Scientist: The target is human PTPN20, tyrosine-protein phosphatase non-receptor type 20, and the binder is a nanobody.

The target sequence is: IMQEFMALELKNLPGEFNSGNQPSNREKNRYRDILPYDSTRVPLGKSKDYINASYIRIVNCGEEYFYIATQGPLLSTIDDFWQMVLENNSNVIAMITREIEGGIIKCYHYWPISLKKPLELKHFRVFLENYQILQYFIIRMFQVVEKSTGTSHSVKQLQFTKWPDHGTPASADSFIKYIRYARKSHLTGPMVVHCSAGIGRTGVFLCVDVVFCAIVKNCSFNIMDIVAQMREQRSGMVQTKEQYHFCYDIVLEV

The starting nanobody is: QVQLQESGGGLVQPGGSLRLSCAASGFTFSSYRMSWVRQAPGEGREWVSGISSSGGSTEYADSVKGRFTIARDNVKNTLYLLMDSLKSDDTAVYYCAKEGRWTSYSLPNEFDSWGQGTQVTVSS

Folding the sequences together gives this model.
Amino acid sequence: IMQEFMALELKNLPGEFNSGNQPSNREKNRYRDILPYDSTRVPLGKSKDYINASYIRIVNCGEEYFYIATQGPLLSTIDDFWQMVLENNSNVIAMITREIEGGIIKCYHYWPISLKKPLELKHFRVFLENYQILQYFIIRMFQVVEKSTGTSHSVKQLQFTKWPDHGTPASADSFIKYIRYARKSHLTGPMVVHCSAGIGRTGVFLCVDVVFCAIVKNCSFNIMDIVAQMREQRSGMVQTKEQYHFCYDIVLEV
Amino acid sequence: QVQLQESGGGLVQPGGSLRLSCAASGFTFSSYRMSWVRQAPGEGREWVSGISSSGGSTEYADSVKGRFTIARDNVKNTLYLLMDSLKSDDTAVYYCAKEGRWTSYSLPNEFDSWGQGTQVTVSS
């Protein structure tokens, strides 16, 4: 396991970060050194404007799993985030962080605070229609309305709330239930997955989701290969050796 | 058929206490995790507390930790919630909920059966 992670860390991947490094886009990145590759970044609108987000396609046993891996939205990128979700017809957002952890802001509160008042954005209005607070995650149902056309789109957000401030969860069971619920909820478009930077916990989510889909189909899988595929499309996916080991720990609990 | 019947709710002043009970039938009570869930008017449902099938492990939402105690009696097939130091924001309908069984090969079903609920009102 450790030798696999070291091999992944040493692999030299070709790719450029020109769009994320443009001075005009610097304020759109939560972490200045965690950027999407130009070739796989998610474009916004016809102008192909910038957001710190990457398309991820993972192939296993002839099946393709499609995601958007992205950072936790900033105050200045909330409109861009919802535009991305709508333009890609995504109906699931998996959020693997609390807004504040250890006194540090990890992700801005990009959704309506209450059932009573919608979030007003430049081009959209986002309504919180219902929510359920479960032991390990929160389910939020949104209706997003595009102001210019009146068309609407249903989005389910699933926020995992029990990732510890340091390390990985001691028990994999809660995270497995969360991932399986997210997969059950998926209907359209790529699953949008984020944590703070969009590479660590996000990478674990994608890896484990693919593995469980393979198990359900009685199909083989290779965790190192899955992580390698992700890293070709967004740099540094599965950020630490502890996170990499956790991917194996989850599978062994099955 | 699974049946869950809550009782023990009522009107209480802030700082007061209540004991909720849930009588269970129609399934092997001792084989399942059980939870209490609440819903205030105009709000979403909120998990409050859970207890393992044996009663050996208990868990609480941060909002009630230190004030509420979950317990079960596997002989009487009864789930309990002891509520102390009640606050106005504890006002809700409280439901007894049975967790479903699931495997790594099936989609999870968090709660598969619910009671009718019992009203708890905390007001001065």

What does the site look like?

Colleague: It joins a target strand and loop, from Tyr131 to Phe137, with a helix bearing Lys177, Arg180, Tyr181 and Lys184. The binder's framework pairs with the strand, CDR2 meets target Gln135, and CDR3 lies against the helix. Numbering is sequential along each chain rather than by an antibody scheme. All structures and effects here are computed, not measured, with each outcome resting on a predicted interface score.

Scientist: What does W102M/Y105T/P108K do to the starting design?

Colleague: All three are in CDR3. Binder Trp102 rests against target Lys177, Tyr105 grazes target Arg180 and Val216, and Pro108 contacts target Lys177 and Tyr181. The variant is far inferior by the score, and its placement becomes uncertain. Trading a rigid proline for a positive charge beside a basic helix may hurt, but no single mutation can be blamed.

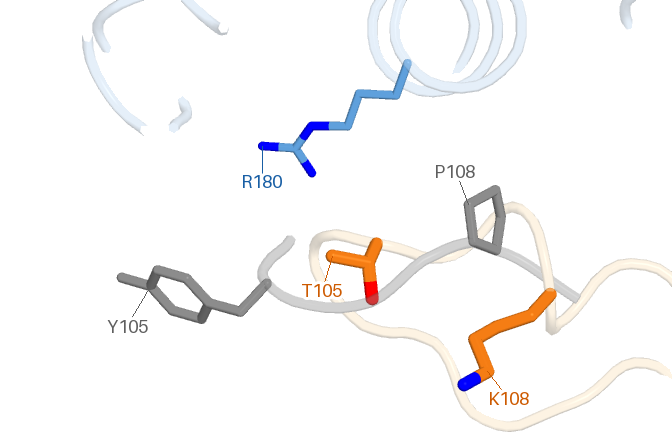
Binder mutations P108K and Y105T near target Arg180, with old side chains gray, new ones orange and target residues blue. The close-ups each come from a single predicted structure, whose polar contacts are dashed; some don't hold up in repeat predictions, and the text doesn't count them.

Scientist: And W102K alone?

Colleague: This replaces the tryptophan lying against target Lys177. The score is about level, so the start remains the current lead. The new lysine sits near the like charge of Lys177. Binder Tyr105 gains contacts with target Ile176 and Arg180, while binder Leu107 leaves target Lys184, so gains may offset losses.

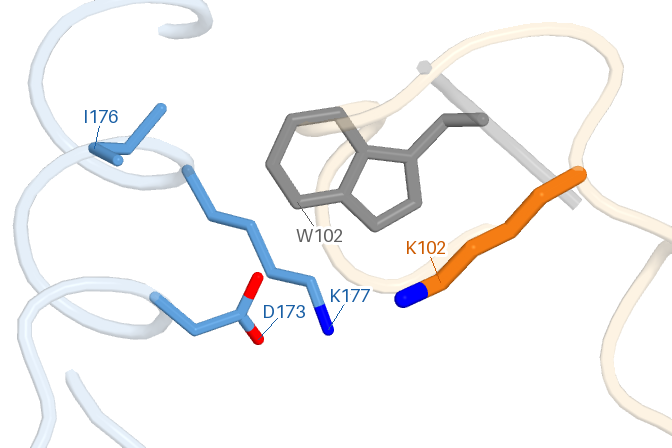
W102K with target Asp173, Ile176 and Lys177.

Scientist: What about W102M/L107R?

Colleague: Besides Trp102 at target Lys177, this changes CDR3's Leu107, which leans on target Lys184. The pair is computed to be strongly unfavorable, with no reliable binding geometry. Since position 102 tolerates lysine, I suspect repulsion between the new arginine and Lys184. However, W102M appears in both poor variants and cannot be cleared.

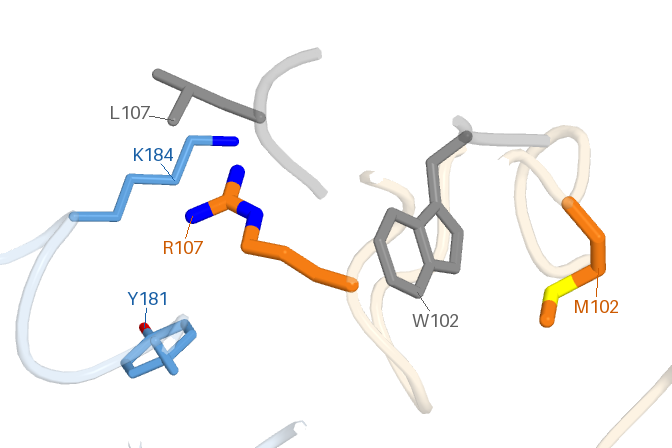
L107R and W102M with target Tyr181 and Lys184.

Scientist: How does E110F fare?

Colleague: Binder Glu110, in CDR3, has no consistent target partner. The variant scores much like the start and is not kept. The ring reaches target Leu134, Tyr136, Phe137 and Tyr181, but the binder shifts, separating its Leu107 from target Lys184 and its Pro108 from target Lys177. It seems to exchange one set of contacts for another.

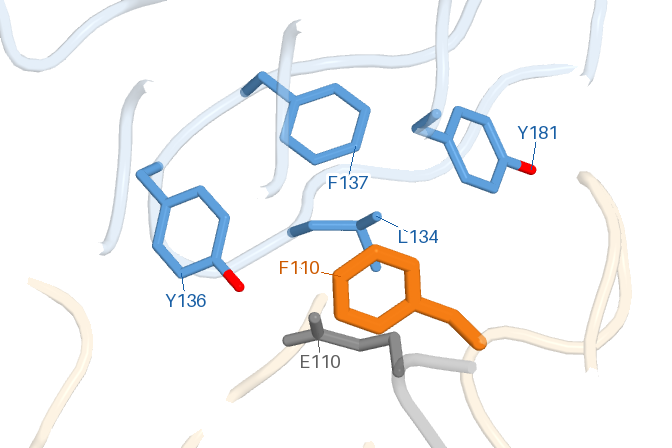
E110F with target Leu134, Tyr136, Phe137 and Tyr181.

Scientist: And E110Y?

Colleague: It replaces the same unpartnered glutamate. This variant is superior by the score and becomes the current lead. Tyr110 settles against target Leu134 and Phe137. Binder Leu107 gains contact with target Arg180, and both its backbone and binder Asn109 hydrogen-bond to target Lys184, although Pro108 again loses Lys177. Tyrosine may cover the hydrophobic patch without the shift that phenylalanine brings, though the contacts show no specific role for its hydroxyl.

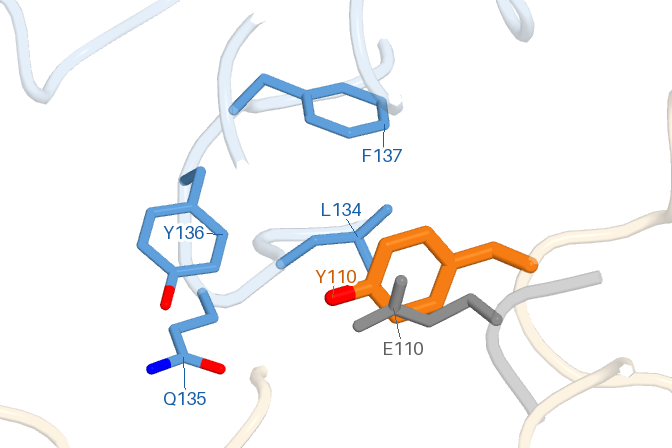
E110Y with target Leu134, Gln135, Tyr136 and Phe137.

Scientist: With E110Y in place, what does E59S do?

Colleague: Binder Glu59, in CDR2, hydrogen-bonds to target Gln135. Serine is computed to be highly unfavorable, and the binder no longer has a dependable position. Serine may be too short to keep that bond, or a poor substitute for a carboxylate.

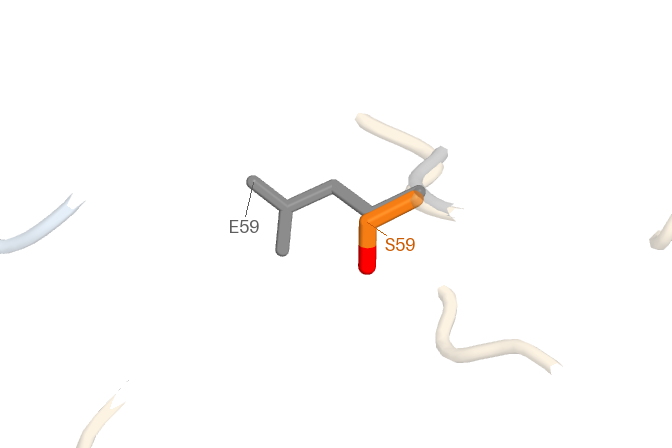
E59S, with no target residue near enough to be drawn.

Scientist: What about Y105M?

Colleague: In the current lead, binder Tyr105 lies against target Ile215. The mutation is neutral by the score, so tyrosine stays. Methionine contacts neighboring Val216 instead. Elsewhere, binder Asp62 gains a salt bridge to target Lys162, while binder Asn109 loses its bond to target Lys184. Either side chain apparently suits this hydrophobic spot.

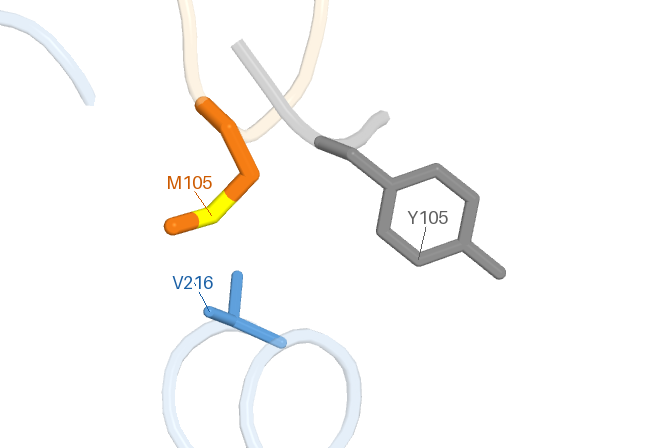
Y105M with target Val216.

Scientist: And W102L?

Colleague: Binder Trp102 still rests on target Lys177. The score hardly moves, and leucine is not adopted. It touches target Lys177 and Arg180, while binder Arg33 loses a hydrogen bond to target Gln135 and approaches the like charge of Lys177. With lysine also tolerated, position 102 does not seem to require an aromatic ring.

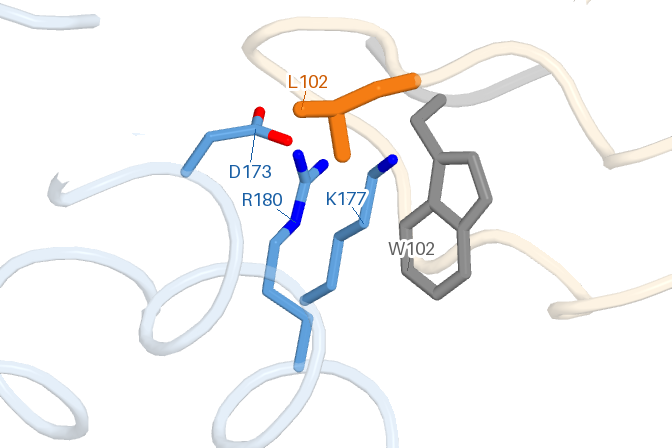
W102L with target Asp173, Lys177 and Arg180.

Scientist: How does E59D compare?

Colleague: It shortens the binder glutamate that bonds to target Gln135 by one carbon. The mutation is computed to be favorable and joins E110Y in the current lead. Aspartate keeps the hydrogen bond and also fits closely against Gln135. Given the serine result, the carboxylate probably matters, and a less flexible side chain may present it better.

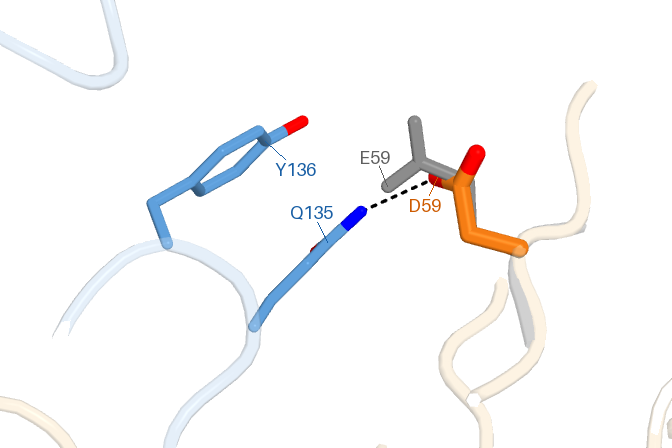
E59D with target Gln135 and Tyr136.

Scientist: What happens with N109E?

Colleague: Binder Asn109, in CDR3, only brushes target Lys184 in this lead. The variant is superior by the score, so N109E is carried forward too. Glutamate forms a salt bridge with Lys184, although Asp59 loses its close packing with target Gln135. The added reach and negative charge likely suit this basic helix.

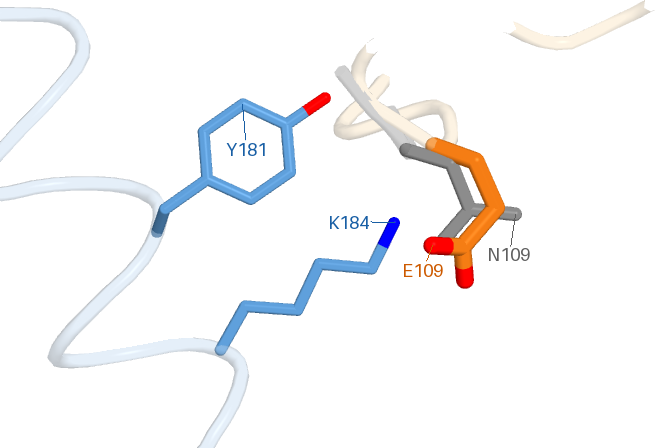
N109E with target Tyr181 and Lys184.

Scientist: And F111H?

Colleague: Binder Phe111, in CDR3, sits against target Leu134. Histidine is inferior by the score, so phenylalanine stays. The new ring makes only glancing contact with target Gln132 and Leu134, and the salt bridge from binder Glu99 to target Lys177 disappears. A smaller, more polar ring probably covers the leucine less well.

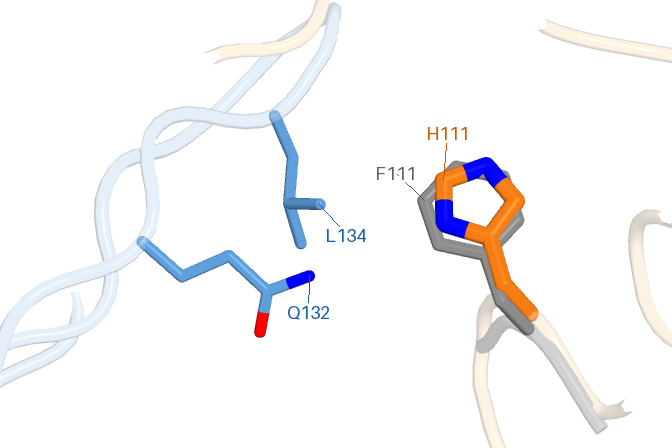
F111H with target Gln132 and Leu134.

Scientist: What does S104L do?

Colleague: Binder Ser104, also in CDR3, just skims target Val216. Leucine leaves the score essentially unchanged and is not kept. It contacts target Arg180, Phe212, Ile215 and Val216, with a backbone hydrogen bond to Arg180. However, binder Trp102 loses Arg180, and binder Pro108 and Glu109 lose their bonds to target Lys184, which may cancel the gain.

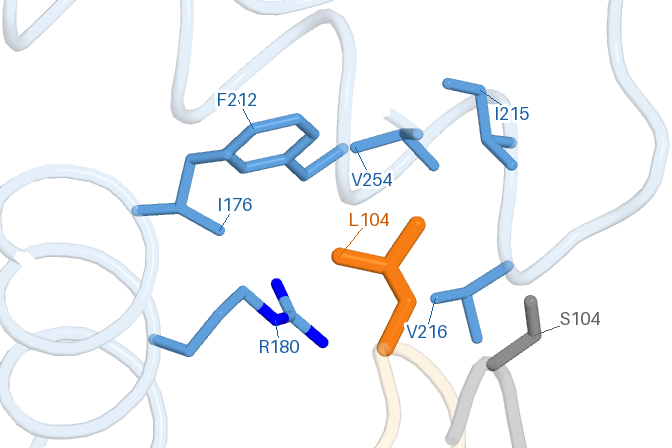
S104L with target Ile176, Arg180, Phe212, Ile215, Val216 and Val254.

Scientist: And S104F?

Colleague: It replaces the same serine near target Val216. The result is again about even, and the current lead stands. The ring reaches target Arg180, Phe212, Ile215, Val216 and Val254. Meanwhile, binder Glu99, Trp102 and Pro108 lose contacts with target Lys177, Arg180 and Lys184, respectively. Bulk here seems to come at the expense of the basic helix.

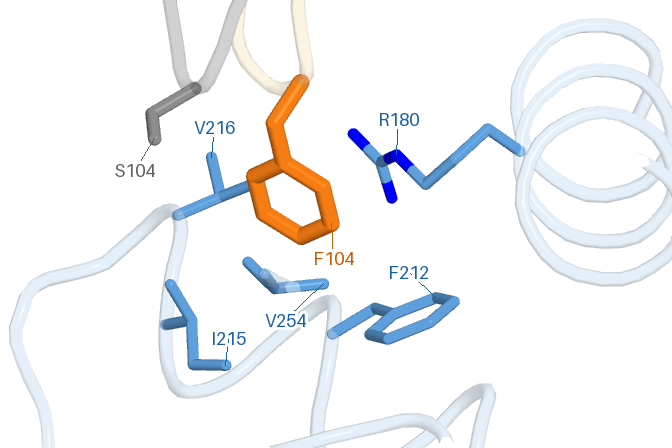
S104F with target Arg180, Phe212, Ile215, Val216 and Val254.

Scientist: What about S104A?

Colleague: This removes the hydroxyl from that serine beside target Val216. It is computed to be favorable and enters the current lead. Ala104 makes a backbone hydrogen bond to target Arg180, with no contacts lost elsewhere. Leucine makes that bond too, so alanine's advantage is probably that it allows the bond without disturbing the rest of the loop.

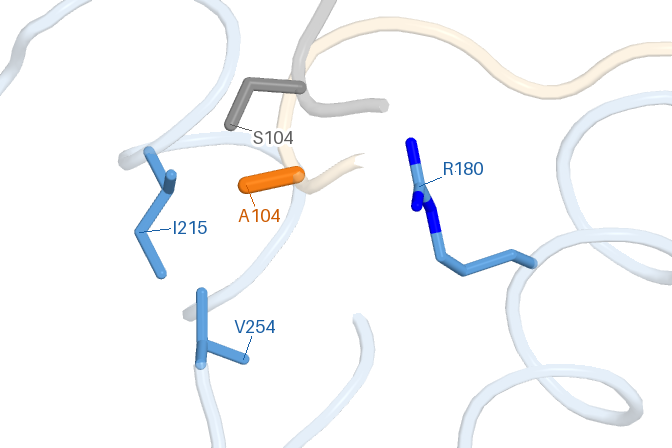
S104A with target Arg180, Ile215 and Val254.

Scientist: Which design ranks highest overall?

Colleague: The one carrying E59D/S104A/N109E/E110Y. It is far superior to the start by the score, and its interface is predicted with confidence.

Its sequence is: QVQLQESGGGLVQPGGSLRLSCAASGFTFSSYRMSWVRQAPGEGREWVSGISSSGGSTDYADSVKGRFTIARDNVKNTLYLLMDSLKSDDTAVYYCAKEGRWTAYSLPEYFDSWGQGTQVTVSS

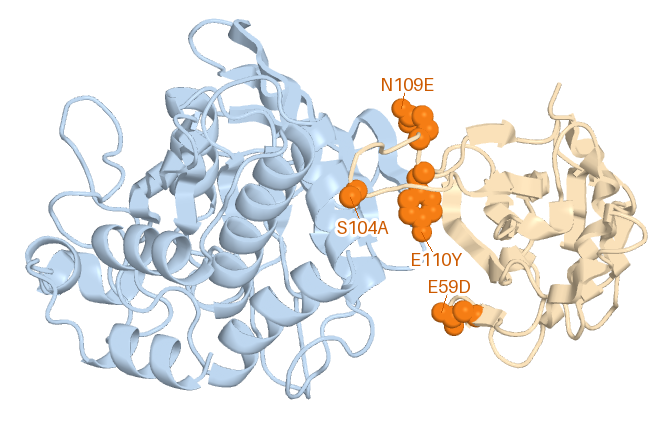
The whole final complex, with the target pale blue, the binder pale orange and side chains that differ from the start as orange spheres.

Scientist: So what does this target want from a binder?

Colleague: In the predictions, binder framework residues Glu43 to Trp47 hold the target strand, largely through backbone bonds to Tyr131 and Ile133, though no variant probes them. Nearby, the predictions favor a carboxylate at binder position 59, preferably aspartate, for target Gln135. They also favor tyrosine at 110 and phenylalanine at 111 to cover the hydrophobic patch around target Leu134.

Along the basic helix, they favor acidic partners, with binder Glu109 meeting target Lys184 and the unvaried Glu99 meeting target Lys177. A small alanine is preferred at binder position 104, while 102 and 105 accept some substitution.

They argue against serine at 59 and histidine at 111. Positive charges at 107 and 108 also look risky, although those appear only alongside other mutations. Large hydrophobic side chains at 104 bring no predicted gain, which suggests that new contacts are worth little if they displace existing ones on the helix.